# Reading a nanobody interface on bacterial ammonia monooxygenase

The surface this nanobody covers on bacterial ammonia monooxygenase is a patch of strands bordered by loops. It offers hydrophobic side chains to lean against and exposed backbone for hydrogen bonding.

The target sequence, which may be a single domain of the protein, is: MSKLLRIENNDGDTVGYMYFCPGCKSHHAPYIRPYKSPNGASWDFNGNEVKPTFSPSILTRVERSDGKLMVCHSFVTDGNIQYLDDCTHKLAGQTVPIPESD

The starting nanobody is: DVQLVESGGGLVQPGGSLRLSCVASGFTISSNAMGWVRQAPGKGLEWVSEISRDGNTKYADSVKGRFAISRDNAKNTLYLQMNRLKPEDTAVYYCARGESVPEGIEYAGQGTQVTVSS

Structure prediction before any mutation:
Amino acid sequence: MSKLLRIENNDGDTVGYMYFCPGCKSHHAPYIRPYKSPNGASWDFNGNEVKPTFSPSILTRVERSDGKLMVCHSFVTDGNIQYLDDCTHKLAGQTVPIPESD
Amino acid sequence: DVQLVESGGGLVQPGGSLRLSCVASGFTISSNAMGWVRQAPGKGLEWVSEISRDGNTKYADSVKGRFAISRDNAKNTLYLQMNRLKPEDTAVYYCARGESVPEGIEYAGQGTQVTVSS
Repeated sequence: MSKLLRIENNDGDTVGYMYFCPGCKSHHAPYIRPYKSPNGASWDFNGNEVKPTFSPSILTRVERSDGKLMVCHSFVTDGNIQYLDDCTHKLAGQTVPIPESD
Repeated sequence: DVQLVESGGGLVQPGGSLRLSCVASGFTISSNAMGWVRQAPGKGLEWVSEISRDGNTKYADSVKGRFAISRDNAKNTLYLQMNRLKPEDTAVYYCARGESVPEGIEYAGQGTQVTVSS
């Protein structure tokens, strides 16, 4: 069981990780240095897949059909998701563990 | 609320077919690159297919000729038609929002299980 799913390139390098976000009911995929997401974002990773820490915060913004923004903004520290108050979902301001997957 | 919800997975015999659906809510799929990734038991994520904003499609070599990605913009739904399924296709399949192959995933749904077994 693990909190993270590895994202690998064709050379077998881990370029990022995917984790389930209970607030969004979807996965987020922070990319780790020196690799970058399509938007140019990259994170430092503590190397601990059991108790992951990513730096800096993870921000996901999706423009809704009505023109408003969905925001999920969190720190992932020691395997927990610390949601900031600017999240637009029900878990804003709370801290929850990253769920483990089989 | 922004969501991607996969469905259509299940148990199928080798040689069979399944059609996966991914309903997007809260944003417009035609304004985004969309795709499918999968995770077989004990493996990392494998990119499967993508469709660009312009409608251009790409496939991993392992599924080329067997799988077809499409979208229905009126229903805001992404599809993956999977034909001639093999045991190696057994995986959790995730609908993903992003620009390309695994390096481009920004947001993915909760997944749907596909099991190909005799």

Residues are numbered sequentially along each chain, with no antibody numbering scheme. Every structure and binding effect here comes from computation, and none has been measured.

In the starting model, the nanobody's framework residues Q39, L45 and Y94 gather around target L5, with the latter two also reaching M18. Binder V2, F27 and R97 meet target V62, while the third binding loop, CDR3, runs past target A29, Y31 and P38. Each mutant is compared with the parent sequence, meaning the best design so far, and only an improvement replaces that sequence.

## Along the CDR3 loop

Binder E103 rests against target V15 and makes a backbone hydrogen bond to Y31, while binder E106 lies on target P38. Is E103->M + E106->F worth synthesizing if the goal is tighter binding?

No, it is predicted to bind worse, and the model finds no reliable placement for it. Trading two acids for hydrophobic groups may suit this loop poorly, though the pair cannot tell us which substitution is responsible.

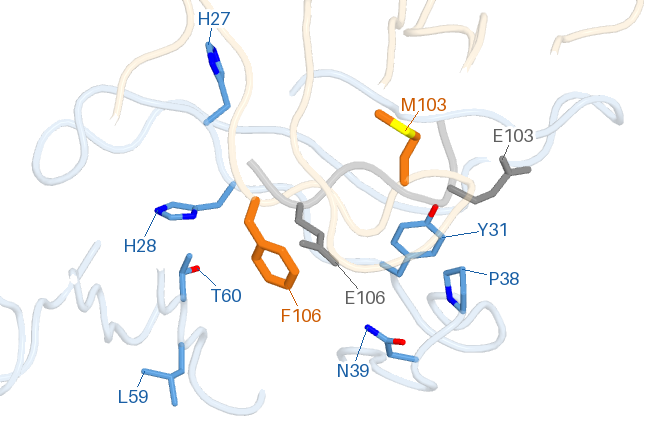
Binder E103->M + E106->F is shown near target H28, Y31 and P38, with old side chains gray, new ones orange and target residues blue. Only one of the repeated predictions is pictured each time, with dashes for its possible hydrogen bonds; the text counts only contacts that most of the models share.

Binder Y107 hydrogen-bonds to target S26 and nestles against S26, H28, T60 and M70. Suppose someone swaps in Y107->H: is that an upgrade?

No, it is a predicted downgrade, with no dependable bound arrangement. Histidine's ring is smaller and more polar, so it probably covers this partly hydrophobic patch less well.

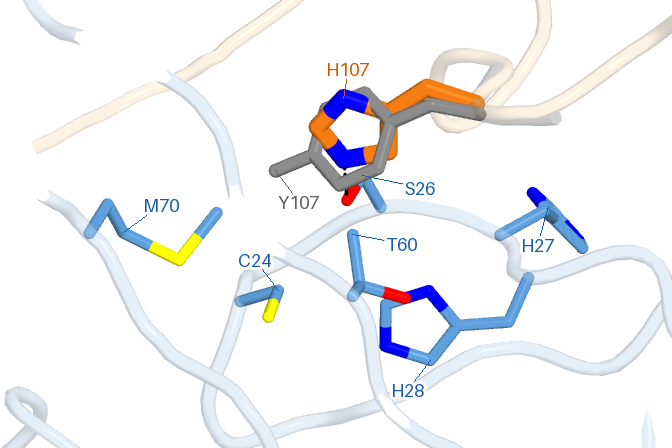
Binder Y107->H appears among target S26, H28, T60 and M70.

Binder E99 leans on target P38, and binder P102 makes a backbone hydrogen bond to target Y31. Would E99->V + P102->R bind any differently from the parent sequence?

Yes, it is expected to bind more strongly, and both substitutions are carried forward. V99 still meets target P38, but R102 has no lasting partner, and the backbone bonds from binder positions 102 and 104 to target Y31 disappear. These contacts do not explain the gain. Removing proline might let the loop relax, but neither substitution can take sole credit.

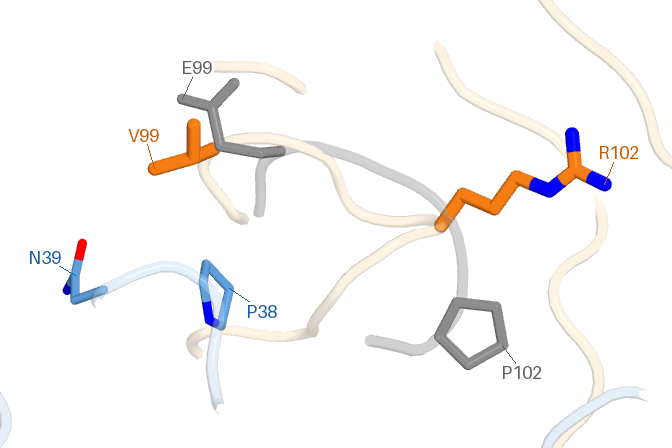
Binder E99->V + P102->R is drawn near target P38 and N39, with the old binder overlaid on the new pose.

In this parent sequence, binder R102 has no regular contact, and binder E103 only grazes target Y31 and K36. What does R102->P + E103->R do to the bound state?

The modelled bound state is strongly destabilised, and no clear pose emerges. The returning proline may constrain the loop, or a positive charge may be unwelcome near target K36.

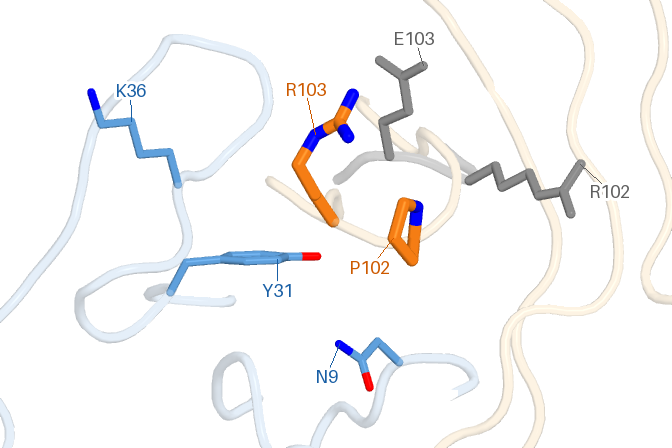
Binder R102->P + E103->R is shown with target N9, Y31 and K36.

Now consider binder E103 alone, with its light touch on target Y31 and K36. Would E103->Y make the binder better?

Probably not; it looks far worse in the prediction, which leaves its position on the target uncertain. A residue with so little contact can look free to change, yet glutamate may contribute through its charge or by keeping this part of the loop facing water.

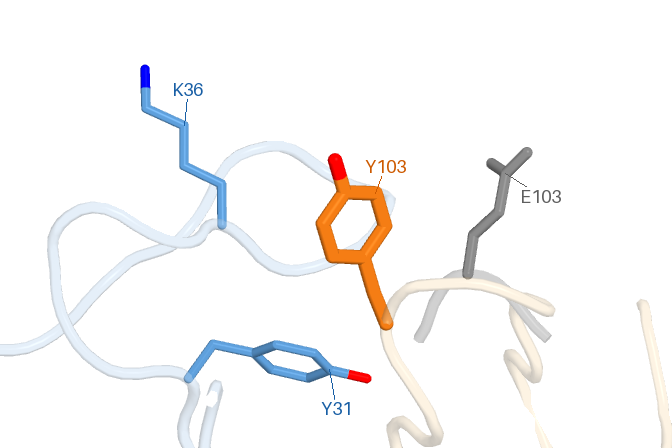
Binder E103->Y sits beside target Y31 and K36.

## CDR1 and the base of CDR3

Binder F27, in the first binding loop, brushes target V62, E63 and S65, while binder Y107 now rests on target S26 and H28. Is binding preserved, improved or reduced after F27->L + Y107->V?

Predicted binding is greatly reduced, and the complex has no trustworthy geometry. Both substitutions replace a broad ring with a smaller aliphatic group, which suggests that hydrophobicity alone is insufficient in at least one of these places.

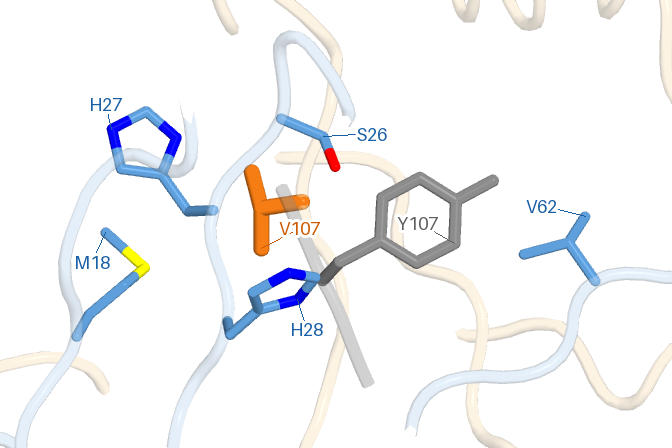
The binder's Y107->V substitution is shown with target S26, H27, H28 and V62.

Binder I105 fits against target M18 and A29 and makes a backbone hydrogen bond to Y31. Is the I105->W mutant worth making for tighter binding?

No, it is expected to bind far worse, and it cannot be placed with confidence. Tryptophan is probably too bulky for a space that accommodates a compact, branched side chain.

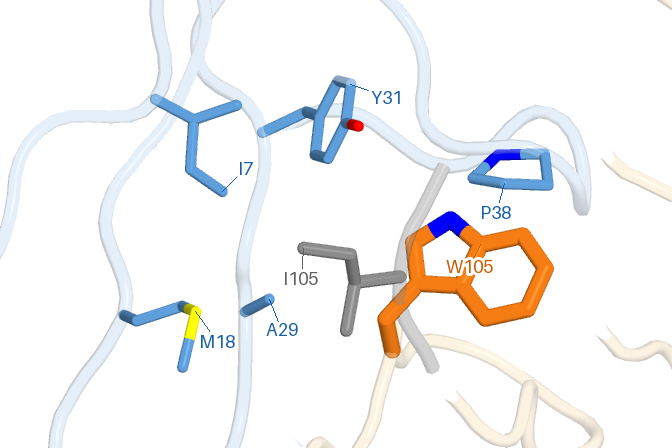
Binder I105->W appears with target I7, M18, A29 and Y31.

Binder I105 thus stays on target M18 and A29, with binder Y107 nearby on target S26 and H28. Would swapping in I105->V + Y107->K be an upgrade?

No, the computation shows a large downgrade and yields no convincing pose. Valine removes a carbon from a hydrophobic contact, and lysine puts a charge where a ring was. Either could be costly.

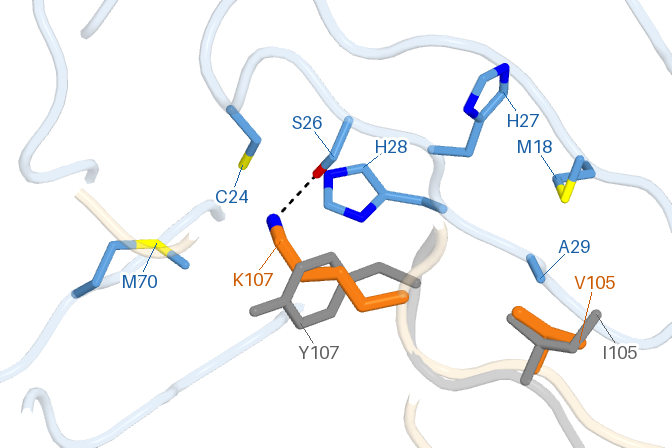
Binder I105->V + Y107->K is drawn among target M18, S26, H28 and A29.

Take just the lysine, replacing the binder ring that lies on target S26 and H28. Does Y107->K bind any differently from the parent sequence?

Yes, far more weakly in the model, again without a settled placement. Lysine is enough to cause a large loss, probably because a flexible, charged chain cannot supply a flat packing surface. The effect of valine at binder position 105 therefore remains unknown.

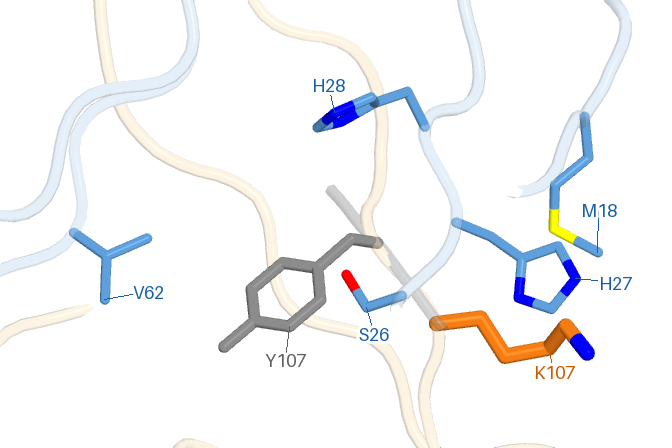
Binder Y107->K is shown near target S26, H27 and H28.

Arginine would bring a flat, charged group to the spot where binder Y107 meets target S26 and H28. How would you characterise the impact of Y107->R on the bound state?

The computed bound state is heavily destabilised, leaving no reliable contacts to inspect. Flatness alone seems inadequate, and this patch may tolerate positive charge poorly.

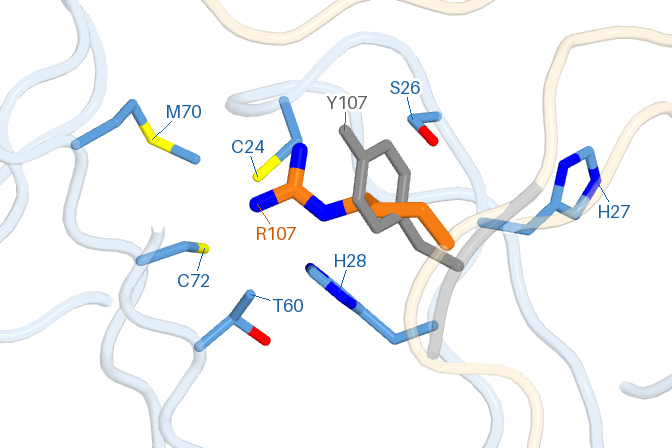
Binder Y107->R appears with target S26, H28, T60 and M70.

Binder Y107 still lies against target S26 and H28, and phenylalanine differs from it only by lacking the hydroxyl. Would Y107->F make the binder better?

Probably, yes: predicted binding improves, and F107 joins the parent sequence. The new ring only skims target H27 and V62, while elsewhere binder D1 gains a backbone hydrogen bond to target R64. Taken together, the mutants at 107 suggest a preference for an uncharged, six-membered aromatic ring. Losing the hydroxyl may let the nanobody seat differently, since the sparse local contacts do not explain the gain.

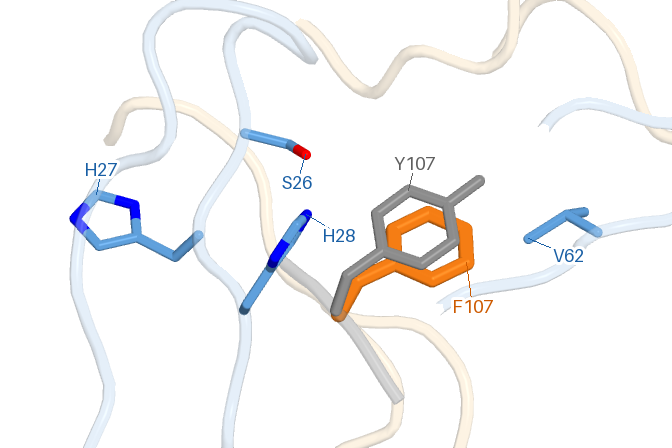
Binder Y107->F is drawn beside target S26, H27, H28 and V62.

## The middle and flanks of CDR3

With F107 in place, binder E103 makes only glancing contact with target Y31 and P38. Does E103->R preserve, improve or reduce binding?

It sharply reduces predicted binding, and no firm pose remains. Every mutant lacking this glutamate has fared worse, including those with neutral replacements. The acid may support the loop's shape or charge balance, although its direct contacts offer no explanation.

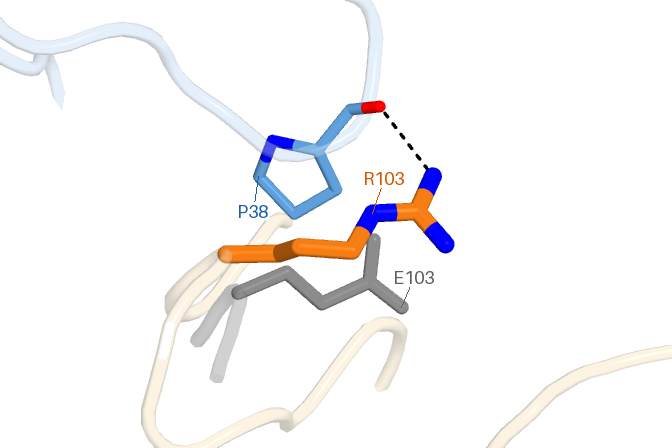
Binder E103->R is shown next to target P38.

Binder E106 is just within reach of target A29 and P38. Is E106->L worth synthesizing in pursuit of a tighter complex?

No, its computed binding is far worse. L106 brushes target H27 and H28 in a shifted pose. Binder F27 gains packing on target V62, but binder I105 and A108 both leave target M18, and binder D1 loses its backbone bond to target R64. A hydrophobic residue here may draw the loop away from a better arrangement.

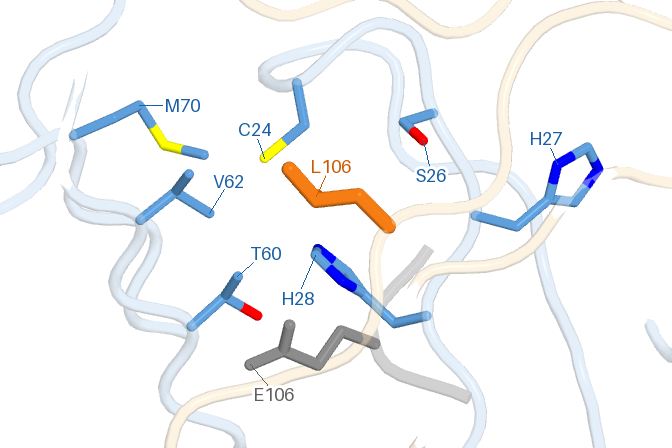
Binder E106->L appears near target S26, H27 and H28, with the old binder superimposed on the new pose.

Binder V99 now has no persistent contact with the target. Suppose V99->E restores the starting residue: is that an upgrade?

Yes, it is a predicted upgrade, and E99 is kept. The glutamate also lacks a steady partner, but binder D1 gains a salt bridge with target R64. The benefit is probably indirect, perhaps because an acid suits a position away from the target better than valine does. A substitution that arrives in a successful pair need not be worth keeping.

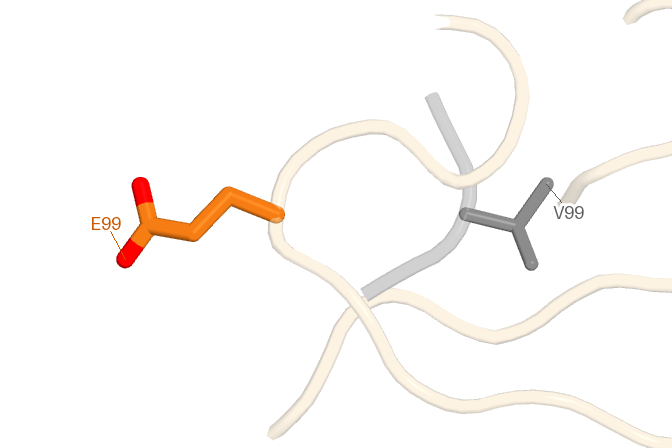
Binder V99->E is shown with the old binder laid over the new pose and no target residue near enough to draw.

## Where the binder's loops meet the target's loops

Binder G104 lightly touches target Y31 and P38. Would G104->M change how the nanobody binds?

Yes, it is predicted to bind much more weakly, even though M104 packs against target S37 and P38. Glycine allows backbone shapes and close approaches that other residues resist, and losing that freedom may cost more than the new packing returns.

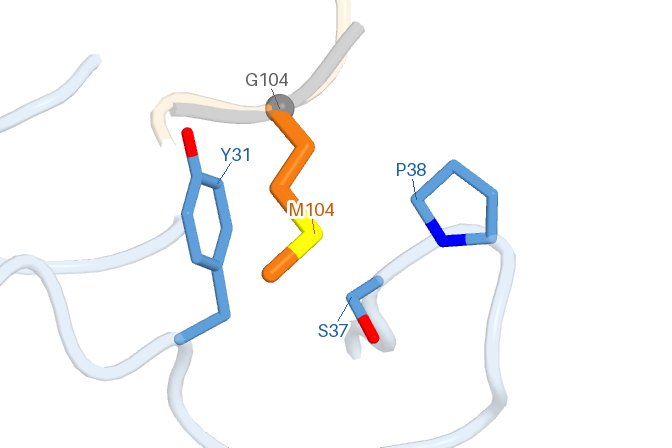
Binder G104->M is drawn with target Y31, S37 and P38.

Binder G26 shares a backbone-to-backbone hydrogen bond with target S65, while binder G104 remains at the edge of target Y31 and P38. How does G26->Y + G104->M affect the bound state?

Its modelled stability is about the same, so neither substitution is adopted. Y26 keeps the original bond, adds another backbone hydrogen bond to target S65 and lies against target R64, which binder V2 now also meets. M104 rests on target Y31, S37 and P38. Because G104->M alone is so harmful, Y26 appears to compensate, plausibly through its extra hold on the target.

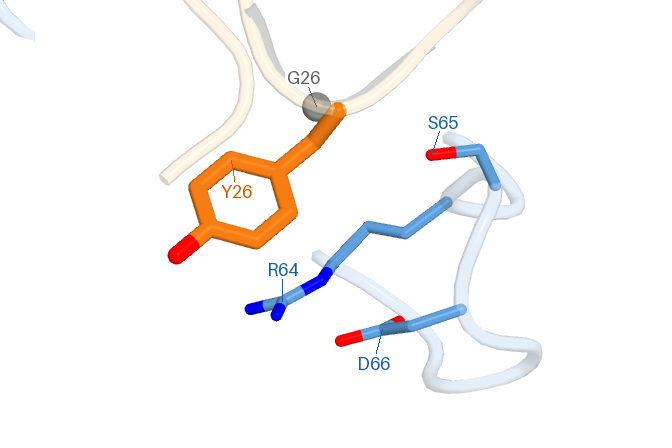
The binder's G26->Y substitution appears beside target R64, S65 and D66.

## CDR3 against the target's strands and neighbouring loops

Binder I105 still sits on target M18 and A29, with a backbone bond to Y31. Would I105->L, an exchange of isomers, improve the binder?

Probably not; the prediction is far worse. L105 retains target A29 and Y31 but loses M18, as does binder A108, and the pose shifts. New packing of binder F27 and R97 on target V62, and of binder F107 on target S26, accompanies the loss of binder D1's salt bridge to target R64. Alongside the tryptophan result, this suggests that branching matters here as well as size.

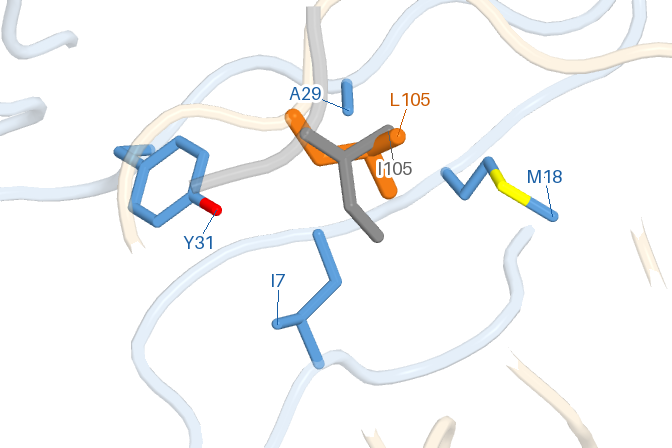
Binder I105->L is shown among target I7, M18, A29 and Y31.

Alanine adds just a methyl group where binder G104 grazes target Y31 and P38. Is binding preserved, improved or reduced following G104->A?

It is reduced in the model, although less severely than with methionine alone. A104 packs against target P38, so added contact again fails to bring a benefit. This fits the idea that the loop favors glycine's small size or flexibility.

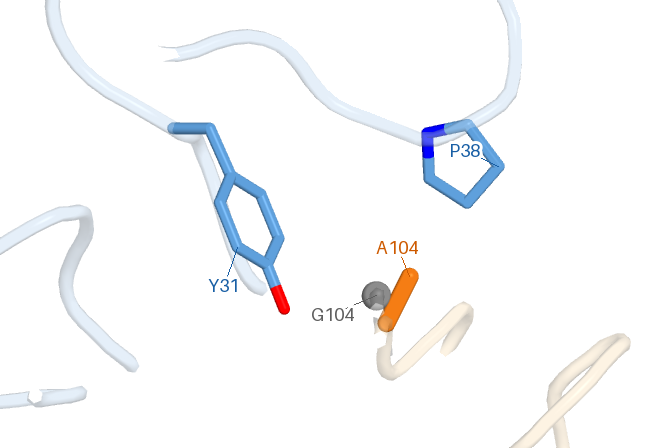
Binder G104->A sits near target Y31 and P38.

Binder E106 now makes only faint contact with target A29. Is E106->F worth making if tighter binding is the aim?

No, it is expected to bind far worse. F106 settles on target H28 as the pose moves. Binder F27 gains packing on target V62 and a backbone bond to S65, and binder L45 gains a backbone bond to target E8. However, binder Y94 leaves target L5 and H27, and binder D1's salt bridge to target R64 breaks. As with leucine, a hydrophobic side chain at 106 seems to encourage a less favorable seating.

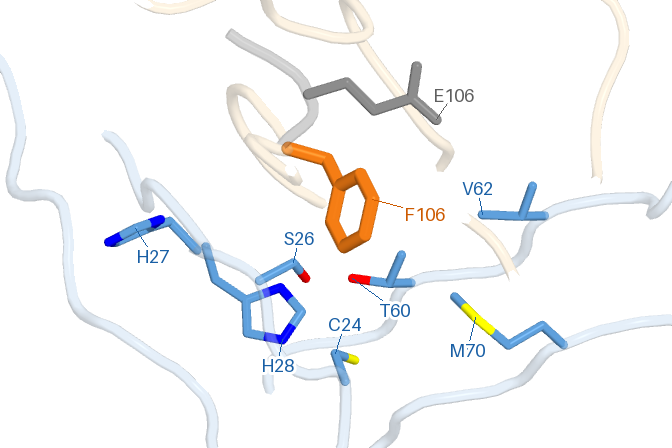
Binder E106->F is drawn with target S26, H27, H28 and V62.

## The interface as a whole

The best design carries P102->R + Y107->F, with position 99 back at its original glutamate. It is predicted to bind far better than the starting nanobody, and its interface is modelled with confidence.

Its sequence is: DVQLVESGGGLVQPGGSLRLSCVASGFTISSNAMGWVRQAPGKGLEWVSEISRDGNTKYADSVKGRFAISRDNAKNTLYLQMNRLKPEDTAVYYCARGESVREGIEFAGQGTQVTVSS

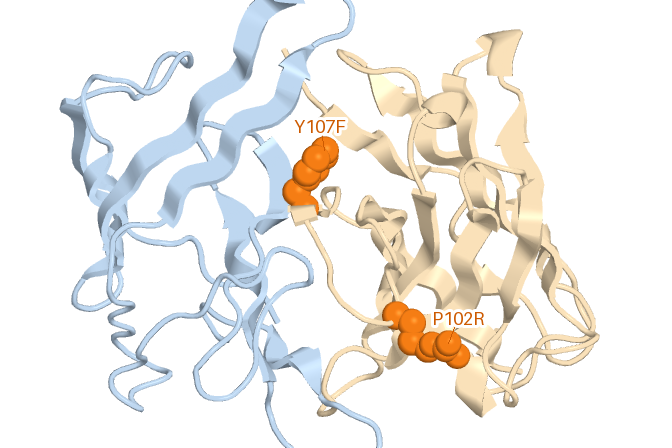
The whole final complex shows the target in pale blue and the binder in pale orange, with side chains that differ from the start as orange spheres.

The predictions favor a binder that covers the target's hydrophobic strands and pairs with its exposed backbone. Binder L45 and Y94 cover target L5 and M18, with binder Q39 also on L5 and binder A108 on M18. Backbone hydrogen bonds join binder L45 to target R6, and binder A108 and G109 to target H27. Binder Q110 meets target F20, binder Q3 meets target K25, binder V2 covers target V62 and M70, and the binder's acidic D1 pairs with target R64. None of these binder positions is varied here, so their ideal side chains remain open.

In CDR3, the predictions favor isoleucine at 105 against target M18 and A29, phenylalanine at 107, glycine at 104, and glutamates at 99, 103 and 106 despite their scant contact. Arginine at 102 belongs to the best design, though its contribution is never isolated. In CDR1, position 26 supplies a backbone bond to target S65, and tyrosine there is promising but untested alone.

The models argue against positive charge or histidine at 107, extra bulk or different branching at 105, a side chain at 104, and replacing the acids at 103 and 106. Above all, they favor keeping the overall seating on target L5, M18 and R64 over gaining a new local contact at its expense.